Client: A tyrosine on one of the target's helices sits against all three heavy-chain loops of my antibody Fv. The target is a bacterial helix-turn-helix protein from Caudoviricetes.

Target: MDAKDLIKVINNTFDCNIKSTSRKRELVENRIIYAKIMHNTNIFTLSKIASYIDKDHATIIHYLKQHDNFFKYDDFYKTKYKKIQSLINDYKANYLKELNKCEFKVLRYETE

Starting Fv: VH: QITLKESGPTLVKPTQTLTLTCSFSGFSLTQPLEGVGWIRQPPGKALEWLALIDAINRKAHTTSLKTRLTISKDTSKNQVVLTMTNMDPVDTATYYCARSRVTFLGDLKPPDIWGQGTTVTVSS VL: ELVLTQPPSVSAAPGQKVTISCSGSSSKFADEDVSWYQQLPGTAPKLLIYDDNMRPSGIPDRFSGSKSGTSATLGITGLQTGDEADYYCGTEDESLRQWVFGGGTELTVL

Backbone model:
Amino acid sequence: MDAKDLIKVINNTFDCNIKSTSRKRELVENRIIYAKIMHNTNIFTLSKIASYIDKDHATIIHYLKQHDNFFKYDDFYKTKYKKIQSLINDYKANYLKELNKCEFKVLRYETE
Amino acid sequence: QITLKESGPTLVKPTQTLTLTCSFSGFSLTQPLEGVGWIRQPPGKALEWLALIDAINRKAHTTSLKTRLTISKDTSKNQVVLTMTNMDPVDTATYYCARSRVTFLGDLKPPDIWGQGTTVTVSS
Amino acid sequence: ELVLTQPPSVSAAPGQKVTISCSGSSSKFADEDVSWYQQLPGTAPKLLIYDDNMRPSGIPDRFSGSKSGTSATLGITGLQTGDEADYYCGTEDESLRQWVFGGGTELTVL
Repeated sequence: MDAKDLIKVINNTFDCNIKSTSRKRELVENRIIYAKIMHNTNIFTLSKIASYIDKDHATIIHYLKQHDNFFKYDDFYKTKYKKIQSLINDYKANYLKELNKCEFKVLRYETE
Repeated sequence: QITLKESGPTLVKPTQTLTLTCSFSGFSLTQPLEGVGWIRQPPGKALEWLALIDAINRKAHTTSLKTRLTISKDTSKNQVVLTMTNMDPVDTATYYCARSRVTFLGDLKPPDIWGQGTTVTVSS
Repeated sequence: ELVLTQPPSVSAAPGQKVTISCSGSSSKFADEDVSWYQQLPGTAPKLLIYDDNMRPSGIPDRFSGSKSGTSATLGITGLQTGDEADYYCGTEDESLRQWVFGGGTELTVL
């Protein structure tokens, strides 16, 4: 998942801007969701993850620790995180379905 | 290593239709998020982005030329074709194709690997 | 429709630093990722910078990118005569789902 895609999904779902400077609890939670999902891809350095939302490396380390705590103990946060993960999985699945349609047309020609 | 090469006529008369082919290797439009775009450059002038097509047949065109441009692909041949109708001397330019990836949600990535370009002159 | 504005030309002596600016016509530019291209005379453009400040493999670290508000900047340090080229910024116009280039900047190394 590209950072721009994930940021767009989060901002649209929660009607927010995670790149802003606000320290409102709900917005900090949305940034934590962003950081955890980006980190789970194993593609990006913590510095790259931070740069896409105008934060630093140390902030991302803090967010990842907060995720573990919030996911375990905060049912509202857990629901938000699962919603974003589900939306991302749906987008990827729909994309792969469309891609398979293009490959199926090619294979169908060759098998005739 | 990824390469792209443009081919087509070097001279076209006004009102004729230009057809350009981009042949590429090192990637395929069967692969996720891949795409091919077209850019032109009139002599001594700036780059002008024209159009793109991606692996799931999503397409984009510059608004000023949208009615004159058609883009298509032949995935099995690793080719993308650009057609431009009603050519005019102001359309004289070098035409480039370039790898242009597109995100899952359809956002455009920068054209990153370019062909050498082909010069098209529109003259009577 | 997003328009990217660059100075037509800049110049500096060998060994010096130069910056090339790119400003967007809309406040939405602040949310877009900016790329930079080098076009040496008679050649195709080459990607120098993507995602505002990232260098592709093979691009030396004397090329740098930054972005602040509605303005993006390409920095080139340790100027060499081989850096004489046209430089273009580029980004997506998200509302129209189109790519757009700036007008280009001619760099002269005196």

Consultant: That is Tyr95. I label binder residues HC or LC, for heavy or light chain, and leave target residues unlabelled. Numbering is sequential along each chain. Every structure, gain, loss and neutral effect here is a computational estimate, not a measurement.

Client: Will the target be bound less tightly after HC p.Leu105Ile?

Consultant: Yes, less tightly, the prediction says. In CDR-H3, leucine rests against Asp5 and Tyr91. Isoleucine keeps both and adds Lys8, so the contacts don't explain the loss. Its branching near the backbone may fit less well.

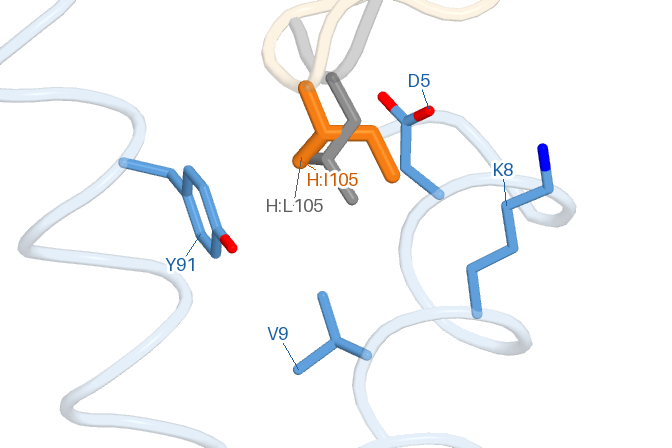
HC p.Leu105Ile beside Asp5, Lys8 and Tyr91, with the old side chain gray, the new one orange and target residues blue. Here and below, any dashes link polar atoms that lie close in one sampled model; only those that persist from model to model count as bonds in the text.

Client: Does the HC p.Leu33Arg design bind more tightly than the incumbent, our best so far?

Consultant: No, it is predicted to bind far less tightly. This CDR-H1 leucine lies against Tyr95 and hydrogen-bonds to it through the backbone. Arginine leaves no reliable pose, perhaps because a long, charged side chain suits this spot poorly.

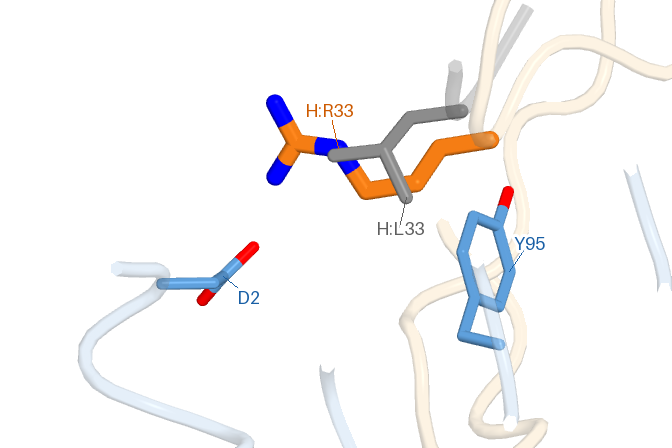
HC p.Leu33Arg, shown with Asp2 and Tyr95.

Client: How do you classify the effect on binding of HC p.Leu33Phe with HC p.Phe104Asn?

Consultant: Greatly decreased, as modelled. Both original residues touch Tyr95, and HC Phe104 in CDR-H3 also meets Lys92. The new design cannot be placed with confidence. Disturbed nonpolar packing is plausible, but I can't apportion the blame.

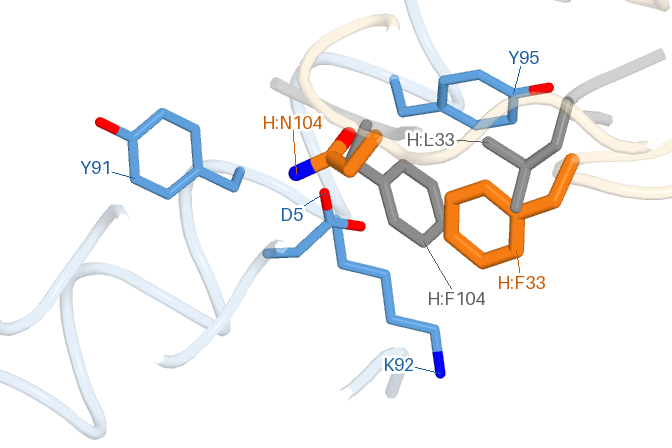
HC p.Leu33Phe and HC p.Phe104Asn, with Asp5, Tyr91, Lys92 and Tyr95.

Client: Would you keep HC p.Leu33Gly or drop it?

Consultant: Drop it; predicted binding suffers. Glycine preserves the backbone hydrogen bond to Tyr95 but has no side chain to lay against it, and HC Thr30 loses Glu103. The leucine's bulk seems to matter in its own right.

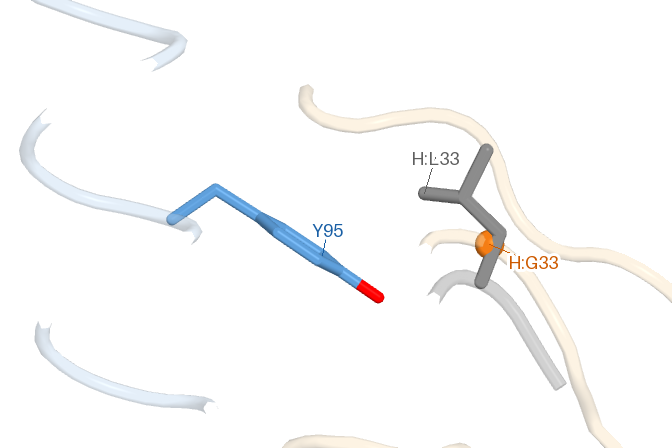
HC p.Leu33Gly beside Tyr95.

Client: Rate HC p.Phe104Met as positive, negative or null for affinity.

Consultant: Positive, most likely. Methionine retains the backbone hydrogen bond to Asp5 and the contacts with Lys92 and Tyr95, and also reaches Met1 and Tyr91. A flexible nonpolar chain may follow this surface better than a rigid ring. This design becomes the incumbent.

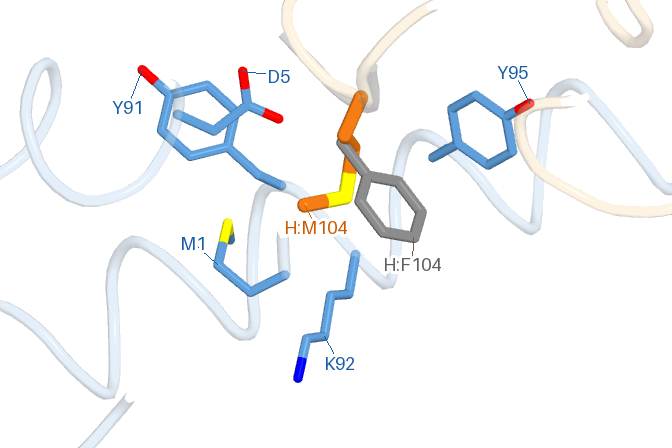
HC p.Phe104Met among Met1, Asp5, Tyr91, Lys92 and Tyr95.

Client: Would you expect HC p.Lys109Leu with LC p.Asn53Met to destabilise the complex?

Consultant: No, I expect it to be stabilised, and both carry forward. In CDR-H3, leucine gives up lysine's salt bridge to Asp2 and only grazes Asp2 and Lys4. In CDR-L2, methionine brushes Asp54, where asparagine has no steady partner.

Elsewhere, Lys4 switches its salt bridge from LC Glu32 to LC Asp33, HC Asp107 no longer crowds the like-charged Asp5, and CDR-H3 gains packing on Asp5 and Lys8. LC Asp51 loses its hydrogen bond to Tyr52. The benefit may be indirect, and neither substitution can claim it alone.

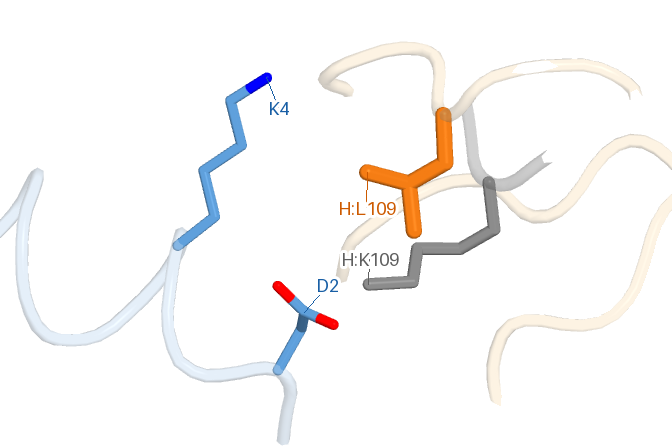
HC p.Lys109Leu near Asp2 and Lys4.

Client: Will the target be bound less tightly after HC p.Gln31Tyr?

Consultant: No, about equally tightly, by the prediction. Neither side chain makes lasting contact from this CDR-H1 position, so the ring appears to have nothing to work on. The incumbent stays.

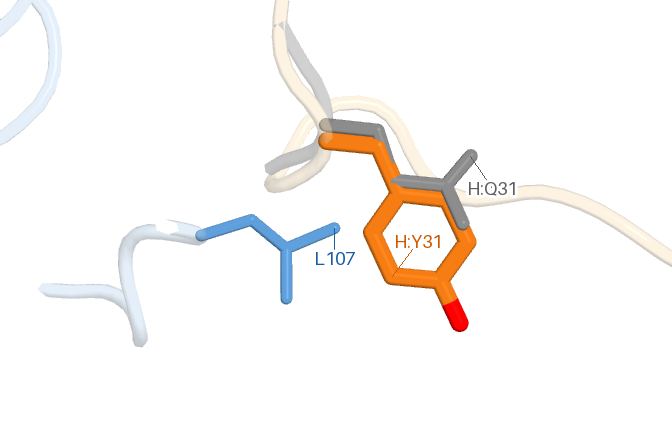
HC p.Gln31Tyr, shown with the target's Leu107.

Client: Does HC p.Leu105Arg with HC p.Asp107Glu bind more tightly than the incumbent?

Consultant: No, computed binding is much weaker. HC Leu105 nestles against Asp5, Lys8 and Tyr91, while its loop neighbour HC Asp107 touches Lys4 and salt-bridges Lys8. No trustworthy pose emerges after the change. Arginine may be repelled by Lys8, though the longer glutamate could also contribute.

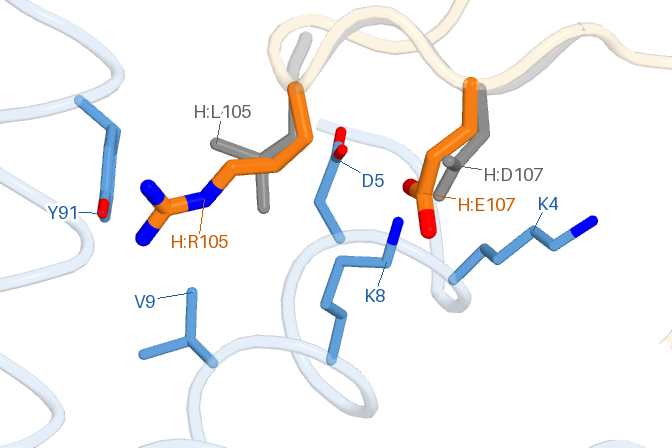
HC p.Leu105Arg and HC p.Asp107Glu laid onto the earlier design's pose, with Lys4, Asp5, Lys8 and Tyr91.

Client: Is binding increased, decreased or unchanged by LC p.Asp52Asn with LC p.Met54Trp?

Consultant: Increased, in the model, making this the incumbent. Both lie in CDR-L2, where LC position 52 has no regular contact either way. At LC position 54, methionine touches only Ser51, whereas tryptophan spreads over Ser47, Lys48 and Ser51 and hydrogen-bonds to Ser51. LC Asp51 regains its bond to Tyr52, although HC Asp107 nears Asp5 again. The broad ring is a plausible cause, but its effect isn't isolated.

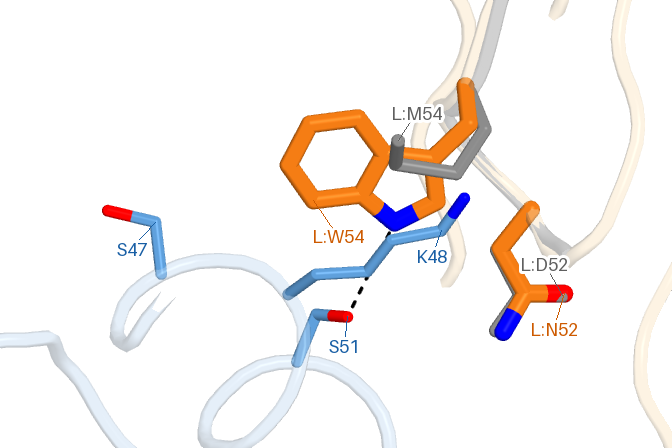
LC p.Met54Trp and LC p.Asp52Asn with Ser47, Lys48 and Ser51, the old binder laid onto the new pose.

Client: Would you keep or drop HC p.Met104Trp with LC p.Asp51Met?

Consultant: Drop it; modelled binding suffers badly. Tryptophan picks up Met1 and Leu96 but stops packing against Asp5 and Tyr91. In CDR-L2, methionine still touches Tyr52 but lacks aspartate's hydrogen bond to it and salt bridge to Lys4. Lys4 also leaves LC Asp33 for LC Glu32 and LC Glu92. Excess bulk, lost charge or both may be responsible.

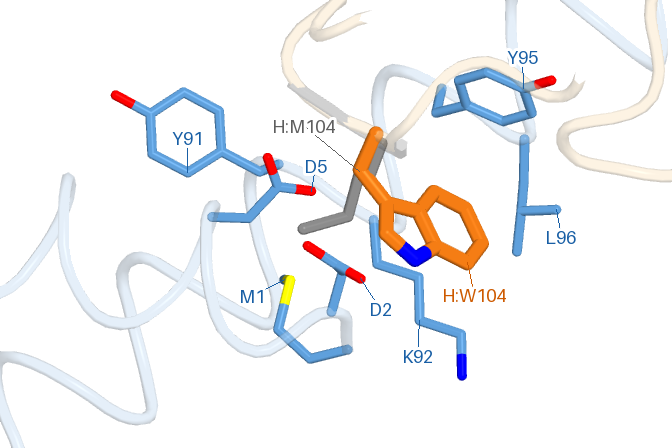
HC p.Met104Trp with Met1, Asp5, Tyr91, Lys92, Tyr95 and Leu96.

Client: How do you rate HC p.Leu105Tyr with LC p.Asp31Asn for affinity?

Consultant: Negative, going by the prediction. Tyrosine keeps the backbone bond to Asp5 but shifts its packing from Asp5 to Val9, and HC Met104 loses Tyr91. In CDR-L1, a backbone hydrogen bond to Lys19 gives way to glancing contact with Asn17 and Lys19. Either change could be costly.

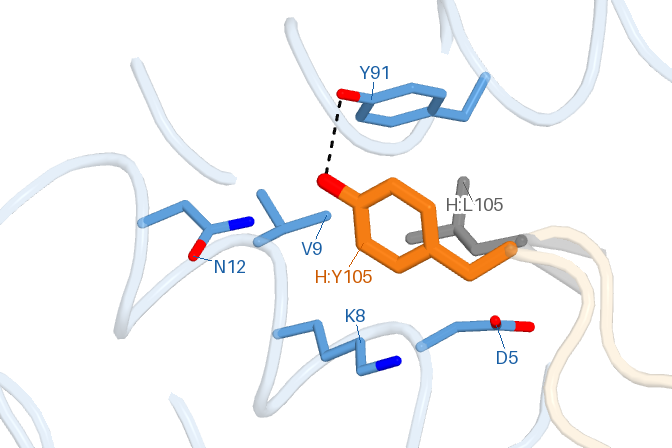
HC p.Leu105Tyr beside Asp5, Lys8, Val9 and Tyr91.

Client: Would you expect HC p.Asn57Gln to destabilise the complex?

Consultant: No, stability likely stays about the same. Both amides only skim Cys102 from CDR-H2, so the extra length seems to add little. The incumbent stands.

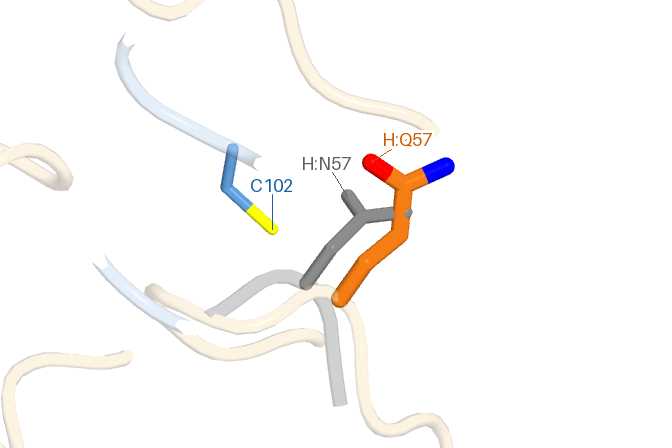
HC p.Asn57Gln near Cys102.

Client: Will the target be held less tightly after HC p.Ile56Met?

Consultant: No, about as tightly, as computed. Both residues cover Tyr95, Glu98 and Leu99 from CDR-H2, suggesting that this patch accepts either nonpolar shape. Isoleucine stays.

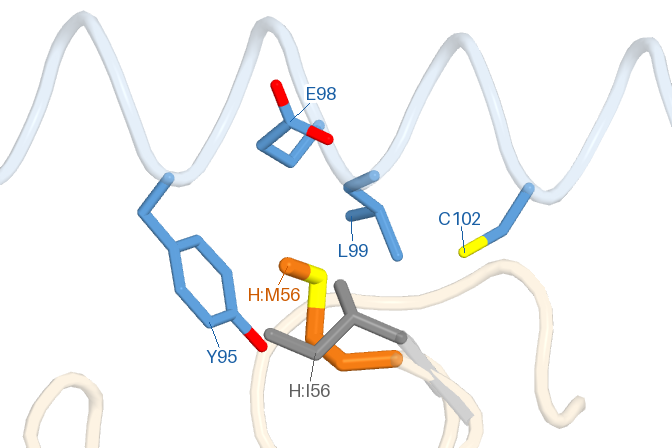
HC p.Ile56Met with Tyr95, Glu98 and Leu99.

Client: Does HC p.Leu105Gly with LC p.Asp31Pro bind more tightly than the incumbent?

Consultant: No, less tightly, in the prediction. Glycine makes backbone hydrogen bonds to Asp5 and Tyr91 but forfeits all of leucine's packing. Proline, which has no backbone NH, loses the bond to Lys19. LC Asp33 also stops packing against Lys4, while HC Asp107 starts. Both substitutions may play a part.

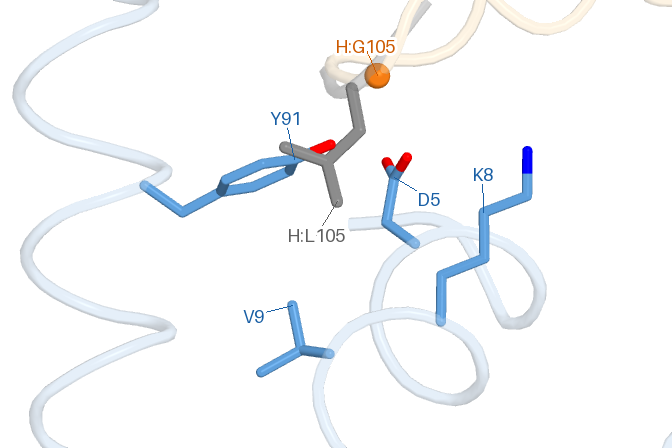
HC p.Leu105Gly with Asp5, Lys8, Val9 and Tyr91.

Client: Classify the effect on binding of LC p.Asp51Ile with LC p.Arg97Lys.

Consultant: Sharply decreased, as modelled. Isoleucine loses aspartate's links to Lys4 and Tyr52, LC Asp33 no longer rests against Lys4, and the pose shifts. In CDR-L3, arginine sits near the like-charged Lys8, while lysine has no persistent contact. That ought to ease repulsion, so I suspect the lost aspartate, though the pairing prevents certainty.

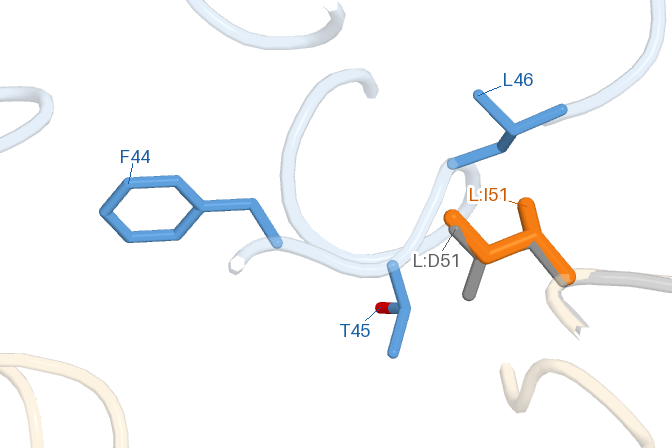
LC p.Asp51Ile with Phe44, Thr45 and Leu46, the old binder laid onto the new pose.

Client: Would you keep or drop HC p.Asn57Leu with LC p.Tyr50Ile?

Consultant: Drop it; expected binding suffers. Leucine makes fuller contact with Cys102 than asparagine does. However, the framework residue LC Tyr50 both leans on and hydrogen-bonds to Lys48, and isoleucine does neither. That loss may outweigh any gain at Cys102.

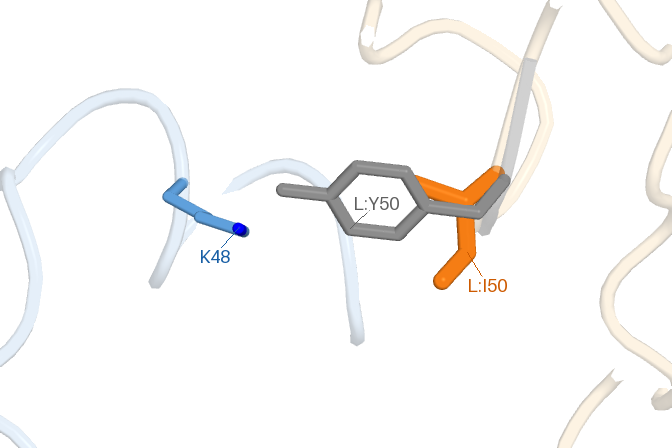
LC p.Tyr50Ile beside Lys48.

Client: Which design comes out best overall?

Consultant: The one carrying HC p.Phe104Met, HC p.Lys109Leu, LC p.Asp52Asn, LC p.Asn53Met and LC p.Met54Trp. It is predicted to bind far better than the start, with a confidently modelled interface.

Its sequence: VH: QITLKESGPTLVKPTQTLTLTCSFSGFSLTQPLEGVGWIRQPPGKALEWLALIDAINRKAHTTSLKTRLTISKDTSKNQVVLTMTNMDPVDTATYYCARSRVTMLGDLLPPDIWGQGTTVTVSS VL: ELVLTQPPSVSAAPGQKVTISCSGSSSKFADEDVSWYQQLPGTAPKLLIYDNMWRPSGIPDRFSGSKSGTSATLGITGLQTGDEADYYCGTEDESLRQWVFGGGTELTVL

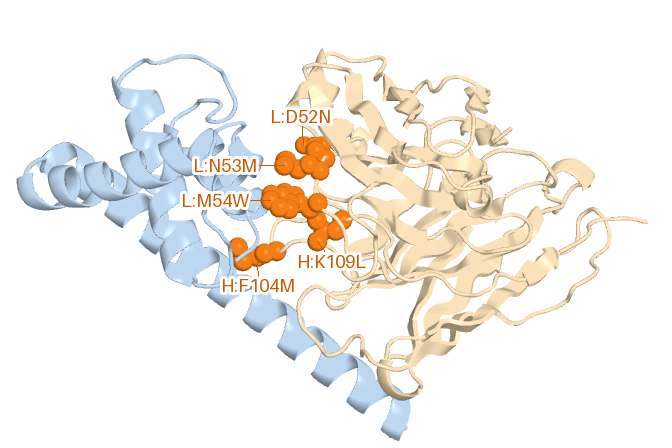
The whole final complex, with the target pale blue, the binder pale orange and side chains that differ from the start as orange spheres.

Client: So what does this target want from a binder?

Consultant: The predictions favor medium-sized nonpolar side chains around Tyr91 and Tyr95: HC Leu33, HC Met104, HC Leu105, and isoleucine or methionine at HC position 56. The CDR-H3 backbone supplies hydrogen bonds to Asp5.

They also appear to favor acidic partners for Lys4, from LC Asp33 and LC Asp51, and for Lys8, from HC Asp107 and LC Glu94. Around Lys48 and Ser51, they point to aromatics that can hydrogen-bond, LC Tyr50 and LC Trp54. These acidic and aromatic preferences are less certain, resting on contacts and paired substitutions.

Avoid arginine or glycine at HC position 33, and be wary of replacing HC Leu105, where even isoleucine lowers predicted binding. Both designs with a nonpolar residue at LC position 51 fare far worse, though each carries another substitution. Expect little from tyrosine at HC position 31 or glutamine at HC position 57, which scarcely reach the target.